Engineer: The target is the putative regulatory protein J6B51_00235 from Clostridia, or possibly one domain of it: MKLVNIGYGNSIAENRIVAVVSPDSSPVKRIISDAKEKGLLIDATYGRKTKSVIVTDSTHVVLSAVSPETISGRVNENIGE

The starting nanobody, numbered sequentially along its chain, is: DVQLQESGGGLVQAGGSLRLSCAASGSPLTRNWVGWWRQAPGKEREFVARIFPGGSTRLADSVKGRFTISIDSAENTLALQMNRLKPEDTAVYYCFAAKRDFYWGQGTQVTVSS

The predicted pose of the binder on its target:
């Protein structure tokens, strides 16, 4: 099982990741608020600015201070292009 | 912006097959996190399948071995081949695409009769 570093010593299993996105859009903000309401939000930012919203296959949503581009690169392969 | 349009839903008998299609514009699907979610009446949204930008696929355990997910990069369409359908697969199926933002379509209804 491959683990993906999401900052501050935290990792997430690669096979659990559905998508990694920015927190800036209304649809993503709704995803965050829905997860928080259901007790499914995991804040892994350690108090820093959220840069990534990680959507998982279990409906948990993980917040990270690492950029979506960086996490995508860590998942496997370069994301370039 | 990415725009997504699902098609291919319908009514099918248990044991049958159906192929969903999702046409995308505004970004190449091969550079996005792409996949399918579904929502059955009275239930929470459920993950079905996704493809990483690097081509790696993941299917939910409930559909593994029965569904196949693929991208046609020339047509920029995402497909979900659904075989050996069960009544439990009845749901509205939504395609999604994500890179920095998360986009999804309006959904297509799949109904599996016993």
């Amino acid at each position: 099982m491959k683990l993906v570093n999401i900052g501050y010593g935290n990792s997430i299993a690669e096979n659990r990741i559905v998508a990694v996105v920015s927190p800036d859009s209304s649809p993503v903000k709704r995803i965050i608020s829905d997860a928080k309401e259901k007790g499914l939000l995991i804040d892994a930012t350690y108090g820093r600015k959220t840069k990534s919203v990680i959507v998982t296959d279990s409906t948990h949503v993980v917040l990270s201070a690492v950029s979506p581009e960086t996490i995508s690169g860590r998942v496997n392969e370069n994301i370039g292009e | 912006d990415v725009q997504l349009q699902e098609s291919g839903g319908g009514l099918v008998q248990a044991g049958g097959s159906l192929r969903l299609s999702c046409a995308a514009s505004g970004s190449p699907l091969t550079r996005n996190w792409v996949g399918w979610w579904r929502q059955a009446p009275g239930k929470e949204r459920e993950f079905v399948a996704r493809i990483f930008p690097g081509g790696s696929t993941r299917l939910a355990d409930s559909v593994k071995g029965r569904f196949t997910i693929s991208i046609d990069s020339a047509e920029n369409t995402l497909a979900l081949q659904m075989n050996r359908l069960k009544p439990e697969d009845t749901a509205v199926y939504y395609c999604f695409a994500a890179k920095r933002d998360f986009y999804w379509g309006q959904g297509t209804q799949v109904t599996v009769s016993s």

Analyst: All structures and outcomes here come from modelling, so any statement about binding is a prediction rather than a measurement.

Engineer: What does Arg58Lys/Phe102Tyr do to the nanobody?

Analyst: It is predicted to improve binding and becomes the parent. In CDR2, Lys58 does what arginine did, hydrogen bonding to the backbone of target Asn15 and pairing with Asp57, still near the like-charged Arg16. In CDR3, Tyr102 keeps phenylalanine's contacts with target Ala19 and Ile31 but trades Val21 for Val55. Neither substitution can be credited separately.

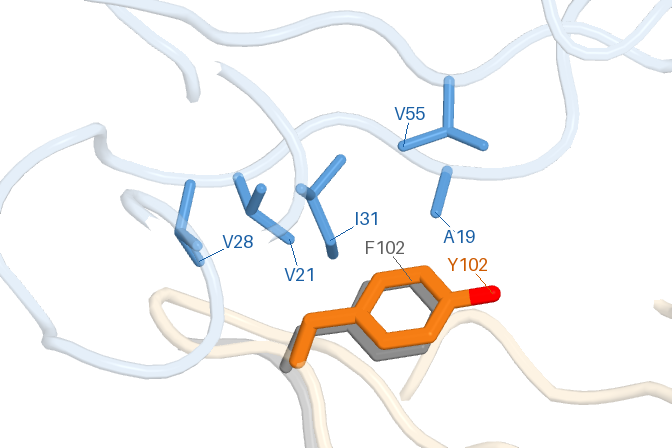
Phe102Tyr with target Ala19, Val21, Ile31 and Val55, showing the old side chain in gray, the new in orange and target residues in blue. Throughout, dashed lines are the polar contacts of just the one model drawn; some don't hold up in repeat predictions, and the text doesn't count them.

Engineer: And Phe96Leu, at the base of CDR3?

Analyst: The calculation strongly disfavors it. Phe96 rests against Val18 on a target strand, and with leucine the complex cannot be placed reliably. The ring may be needed to cover Val18 or support the loop, but the uncertain structure leaves that open.

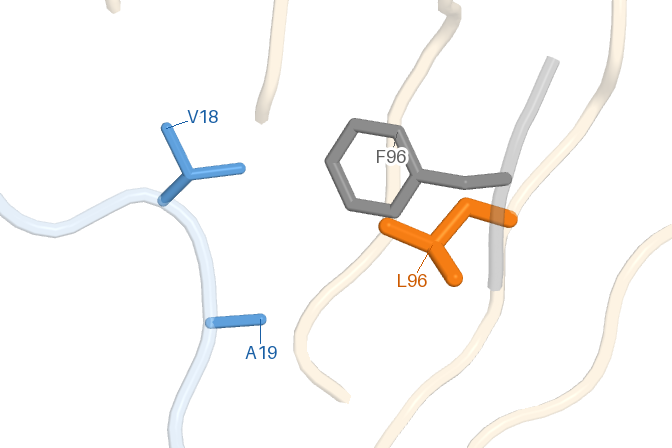
Phe96Leu beside target Val18 and Ala19.

Engineer: What about Trp33Tyr in CDR1?

Analyst: The modelled interface improves greatly, making this the new parent. Tryptophan touches target Ile17, Ala19, Val20, Ser72 and Val75. Tyrosine keeps Ala19 and Val20 and hydrogen bonds to Ser72. Since it touches less, I infer that a smaller ring fits more comfortably between the target's strand and helix.

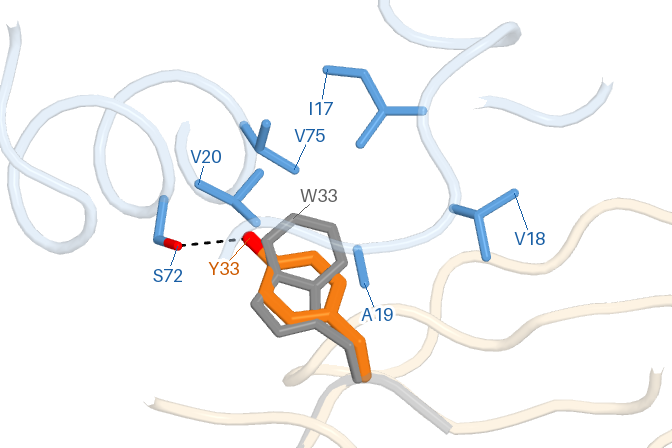
Trp33Tyr among target Ile17, Ala19, Val20, Ser72 and Val75.

Engineer: How does Pro53Leu/Asp101Arg compare with that parent?

Analyst: It underperforms badly in silico. In CDR2, Leu53 presses against target Asn76, which proline only grazes. In CDR3, Arg101 lies against target Ser25 without aspartate's hydrogen bond. Nanobody Arg50 gains a bond to the backbone of target Glu14, but Arg100 loses its salt bridge to target Asp24, and Tyr102 leaves target Val55. Either substitution could be responsible.

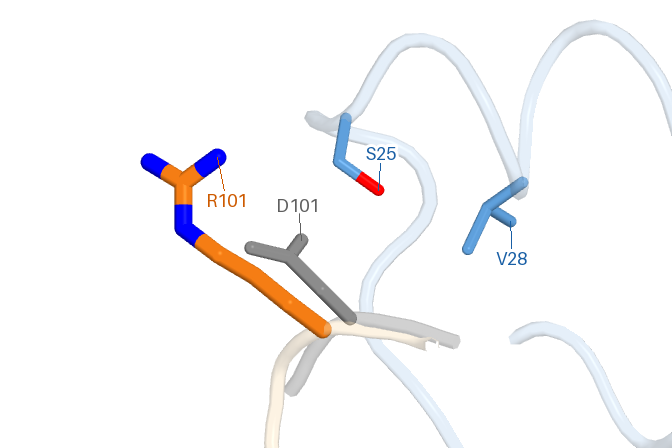
Asp101Arg near target Ser25 and Val28.

Engineer: What if Tyr33Phe removes the hydroxyl?

Analyst: The predicted effect is neutral, so tyrosine stays. Phenylalanine keeps target Ala19 and Val20 and replaces the Ser72 hydrogen bond with packing against Ser72 and Val75. That suggests ring size matters more here than the hydroxyl.

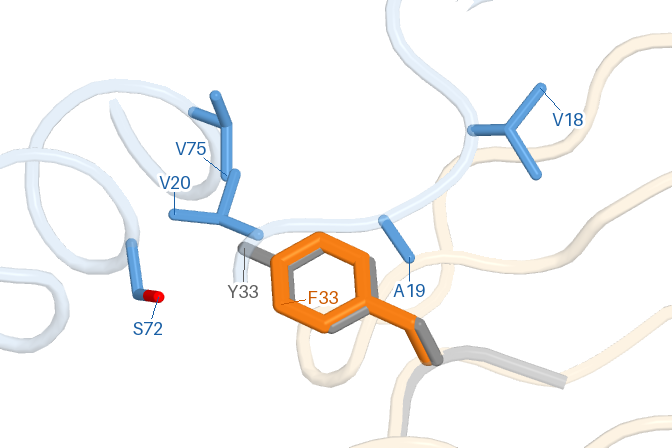
Tyr33Phe with target Ala19, Val20, Ser72 and Val75.

Engineer: How does Arg50Lys/Arg100Lys fare?

Analyst: Binding is predicted to be much impaired. In CDR2, Arg50 bonds to the backbone of target Ile17 and covers Val18. Lysine bonds to the backbone at Glu14, Asn15 and Ile17 and leans on Ile17, but leaves Val18. In CDR3, Lys100 retains only the backbone-to-backbone bond with target Ser22, losing arginine's other contacts there and its salt bridges to Asp24 and Glu69. Arginine's broad, flat tip may offer more than charge at one or both sites.

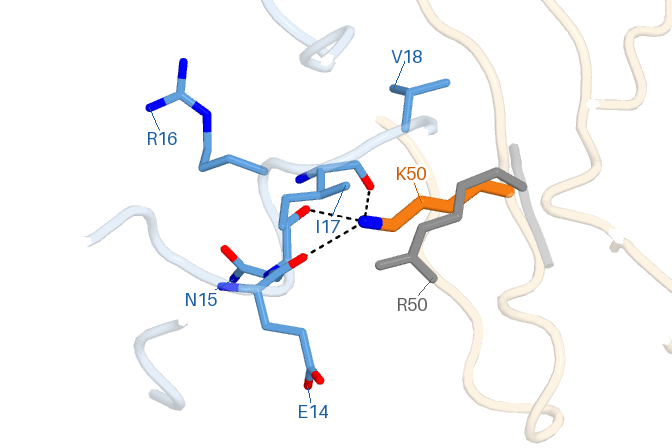
Arg50Lys beside target Glu14, Asn15, Ile17 and Val18.

Engineer: What happens with Pro53Ile?

Analyst: The modelled interface deteriorates sharply. Isoleucine turns proline's faint contact with target Asn76 into firm packing, while nanobody Arg100 loses its salt bridge to target Asp24. A greasy side chain gains little from a polar amide, and proline may be holding CDR2 in shape.

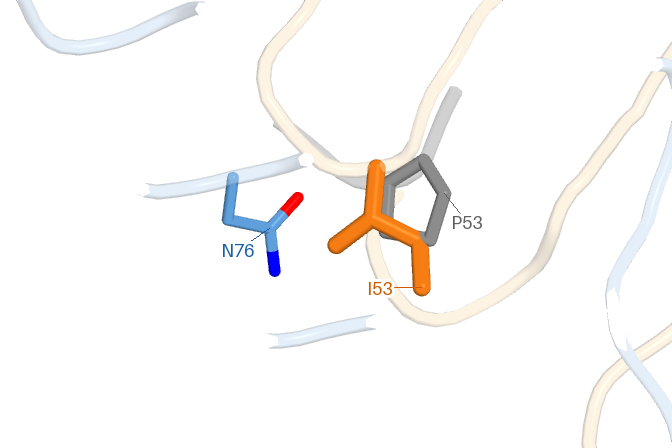
Pro53Ile next to target Asn76.

Engineer: And Pro53Leu by itself?

Analyst: It is disfavored by the calculation, though less severely. The backbone of Leu53 hydrogen bonds to target Asn76, while nanobody Tyr102 loses target Val55. This too fits a structural role for proline. The larger drop with Pro53Leu/Asp101Arg suggests that Arg101 adds a penalty in that pairing.

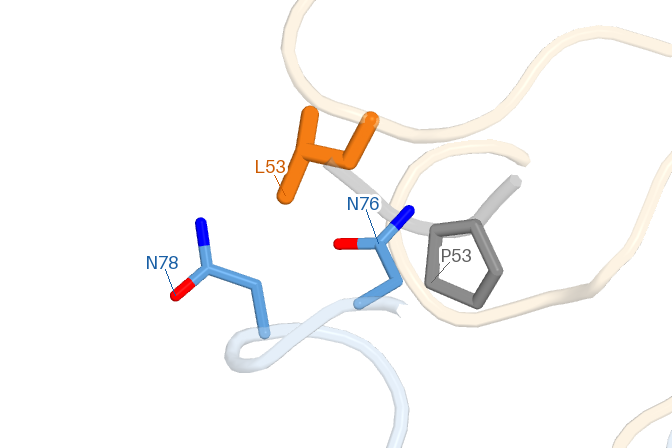
Pro53Leu near target Asn76 and Asn78.

Engineer: What does Tyr102Trp give?

Analyst: This variant outperforms the parent in silico and replaces it. Tryptophan meets the same target residues, Ala19, Ile31 and Val55, so its larger ring probably covers that hydrophobic patch more fully. Next door, nanobody Asp101 stays against target Ser25 but loses its hydrogen bond.

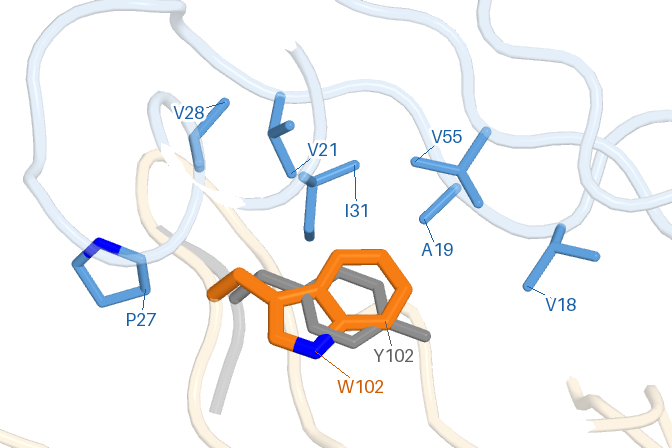
Tyr102Trp among target Ala19, Val21, Val28, Ile31 and Val55.

Engineer: How about Gly55Phe/Ser56Thr in CDR2?

Analyst: The predicted effect is strongly negative. Gly55 has no stable partner, whereas Phe55 reaches target Ile17 and Val75, and nanobody Phe52 loses both of those along with Glu14. Thr56 gives up serine's contact with target Ile79 and only brushes Glu14. The new ring seems to displace an existing one, although the threonine may contribute.

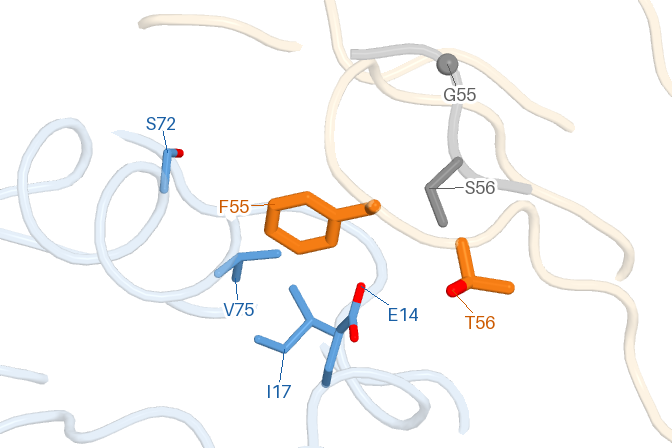
Gly55Phe/Ser56Thr with target Glu14, Ile17, Ser72 and Val75, the old binder overlaid on the new pose.

Engineer: And Ser56Lys alone?

Analyst: Predicted binding is essentially unchanged, and serine is kept. Lysine leaves target Ile79 and forms a salt bridge with Glu14, but also approaches the target's positively charged Lys2. The gain and the costs plausibly cancel.

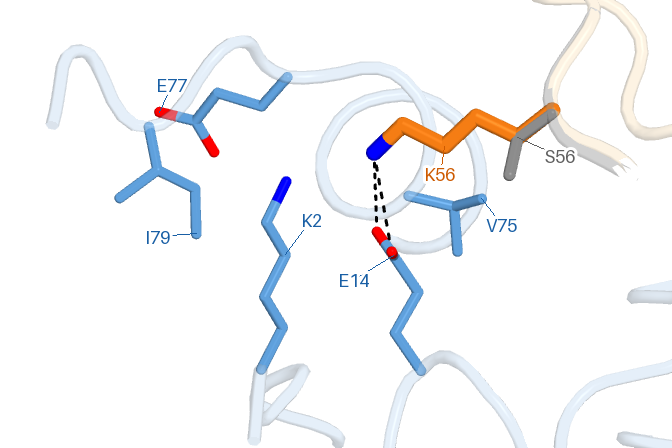
Ser56Lys near target Lys2, Glu14 and Ile79.

Engineer: What comes of Phe52Gly?

Analyst: It is heavily disfavored by the calculation. This CDR2 ring lies against target Glu14, Ile17, Val75 and Ile79, and glycine holds none of them. Nanobody Tyr33 and Arg50 pick up contacts with target Val18, and Lys58 with Asp57, but these apparently cannot replace a ring covering a largely hydrophobic patch.

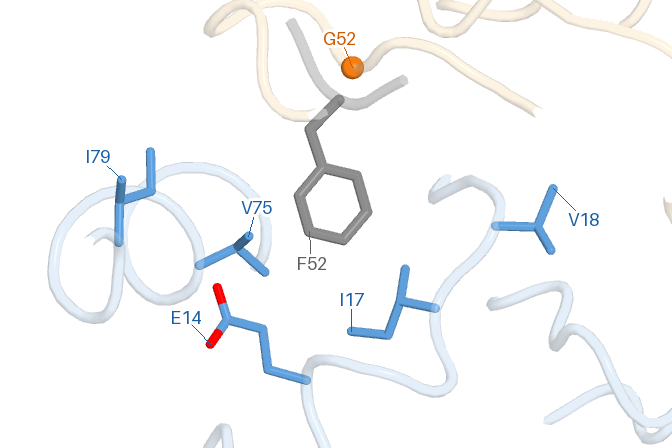
Phe52Gly with target Glu14, Ile17, Val75 and Ile79.

Engineer: What is the effect of Tyr33Thr?

Analyst: It is predicted to impair binding. Threonine retains target Ala19 but loses Val20 and the bond to Ser72, and nanobody Phe52 slips off target Glu14. Although it has a hydroxyl, threonine is probably too short to fill the space that tyrosine or phenylalanine occupies.

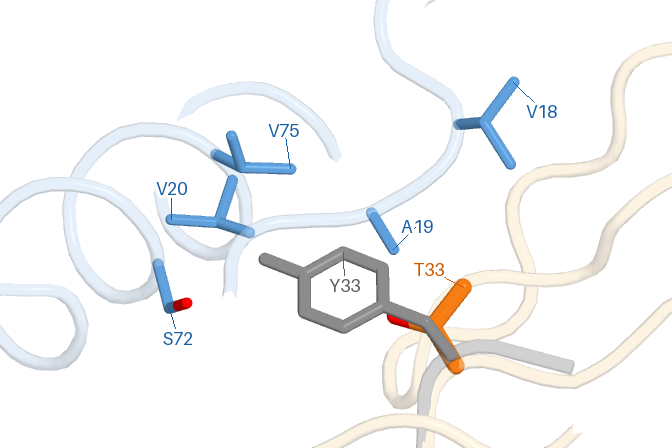
Tyr33Thr beside target Ala19, Val20 and Ser72.

Engineer: How does Ala98Trp in CDR3 turn out?

Analyst: The modelled interface deteriorates markedly. Alanine just skims target Ala19 and Val21. Tryptophan bonds to the backbone of Val18 and lies against Val18, Ala19, Val20 and Ser72. Nanobody Tyr33 loses Ala19 and Val20, and its Ser72 bond moves to the backbone. The two rings appear to compete for the same space.

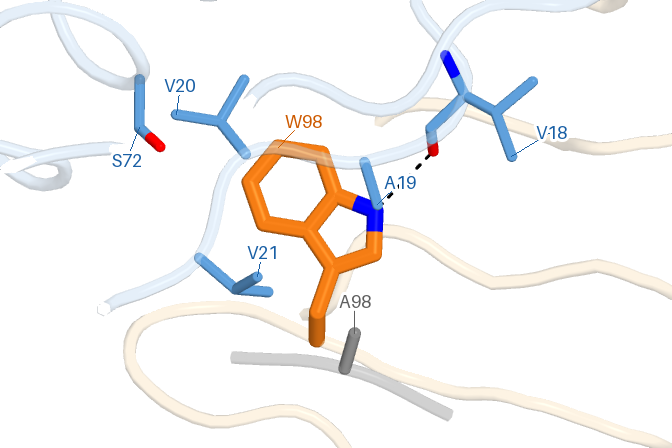
Ala98Trp with target Val18, Ala19, Val20, Val21 and Ser72.

Engineer: And Asn32Tyr in CDR1?

Analyst: The calculation has no real preference, so the parent stands. Neither side chain makes lasting contact with the target, which probably leaves the added ring nothing to contribute.

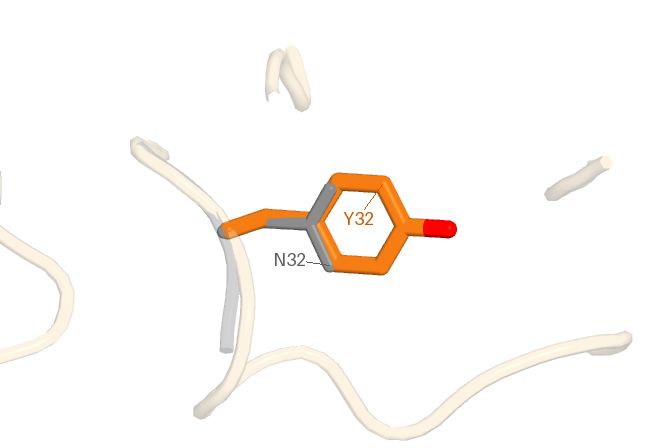
Asn32Tyr, with no target residue close enough to be drawn.

Engineer: What about Gly54Arg in CDR2?

Analyst: It performs about like the parent in silico and is not carried forward. Glycine is only marginally in touch with target Asn76 and Ile79. Arginine bonds to the backbone of Asn76 and engages Glu77, while other nanobody residues gain contacts with Glu77, Ile79 and Gly80. However, nanobody Trp37 loses target Val18, Phe52 loses Glu14, and Lys58 stops packing against Asn15. Contact seems to be redistributed without net benefit.

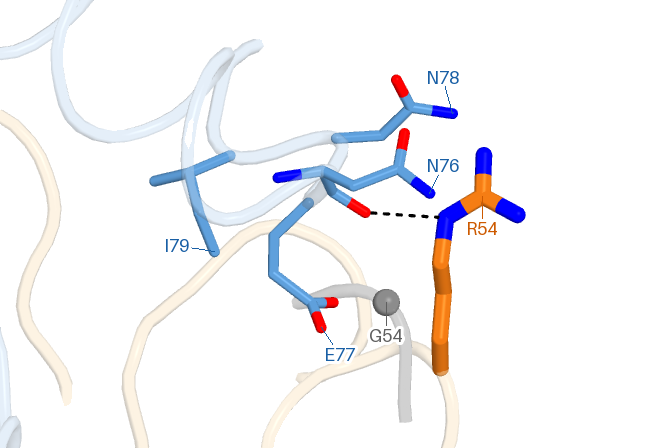
Gly54Arg near target Asn76, Glu77 and Ile79.

Engineer: What does Tyr33Ala/Arg100Phe do?

Analyst: The predicted effect is negative. Ala33 keeps only target Ala19, losing Val20 and Ser72. Phe100 preserves the backbone bond to target Ser22, arginine's only steady contact in this parent, and adds packing against Glu69. Nanobody Phe52 also loses target Glu14, and Lys58 its packing against Asn15. The resemblance to Tyr33Thr points to the missing ring, but the substitutions are not separated.

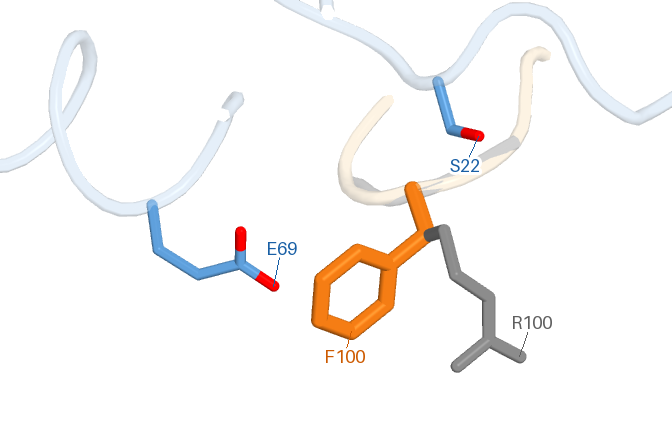
Arg100Phe with target Ser22 and Glu69.

Engineer: Which design is best overall?

Analyst: The one carrying Trp33Tyr/Arg58Lys/Phe102Trp, which far outperforms the start in silico and has a confidently modelled interface. Its sequence is: DVQLQESGGGLVQAGGSLRLSCAASGSPLTRNYVGWWRQAPGKEREFVARIFPGGSTKLADSVKGRFTISIDSAENTLALQMNRLKPEDTAVYYCFAAKRDWYWGQGTQVTVSS

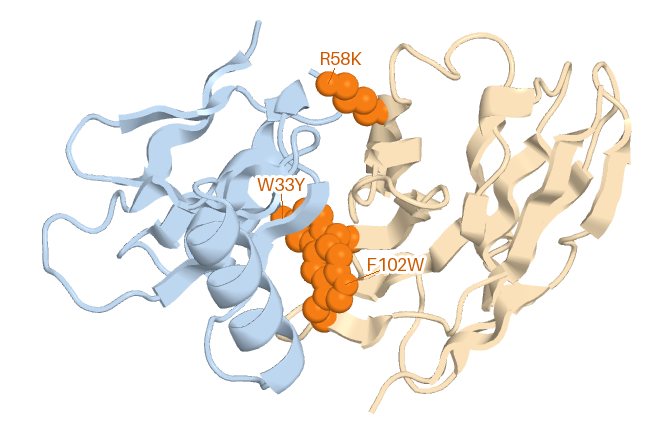
The whole final complex, with the target in pale blue, the binder in pale orange and side chains that differ from the start as orange spheres.

Engineer: So what does this target want from a binder?

Analyst: The predictions favor well-fitted aromatic rings around the target strand running from Val18 to Val21. Nanobody position 33 suits tyrosine or phenylalanine against Ala19 and Val20, with tryptophan apparently too large and threonine too small. Position 102 favors tryptophan over Ala19, Ile31 and Val55. Phe52 covers Ile17, Val75 and Ile79, while Phe96 joins framework Trp37 and Phe47 on Val18.

Polar contacts complete the modelled interface. Nanobody Arg50 bonds to the backbone of target Ile17 and Arg100 to that of Ser22, while Lys58 pairs with target Asp57 and Glu44 with target Lys38. The individual value of these contacts is less certain.

The predictions argue against shrinking Phe52 or Phe96, replacing Pro53 with leucine or isoleucine, and turning Arg50 and Arg100 into lysines together. They also disfavor bulk that crowds an existing ring, as at position 98 and probably 55. Asn32Tyr, Gly54Arg and Ser56Lys are tolerated without gain. Here the calculation rewards the right ring size at established contacts more than it rewards reaching for new ones.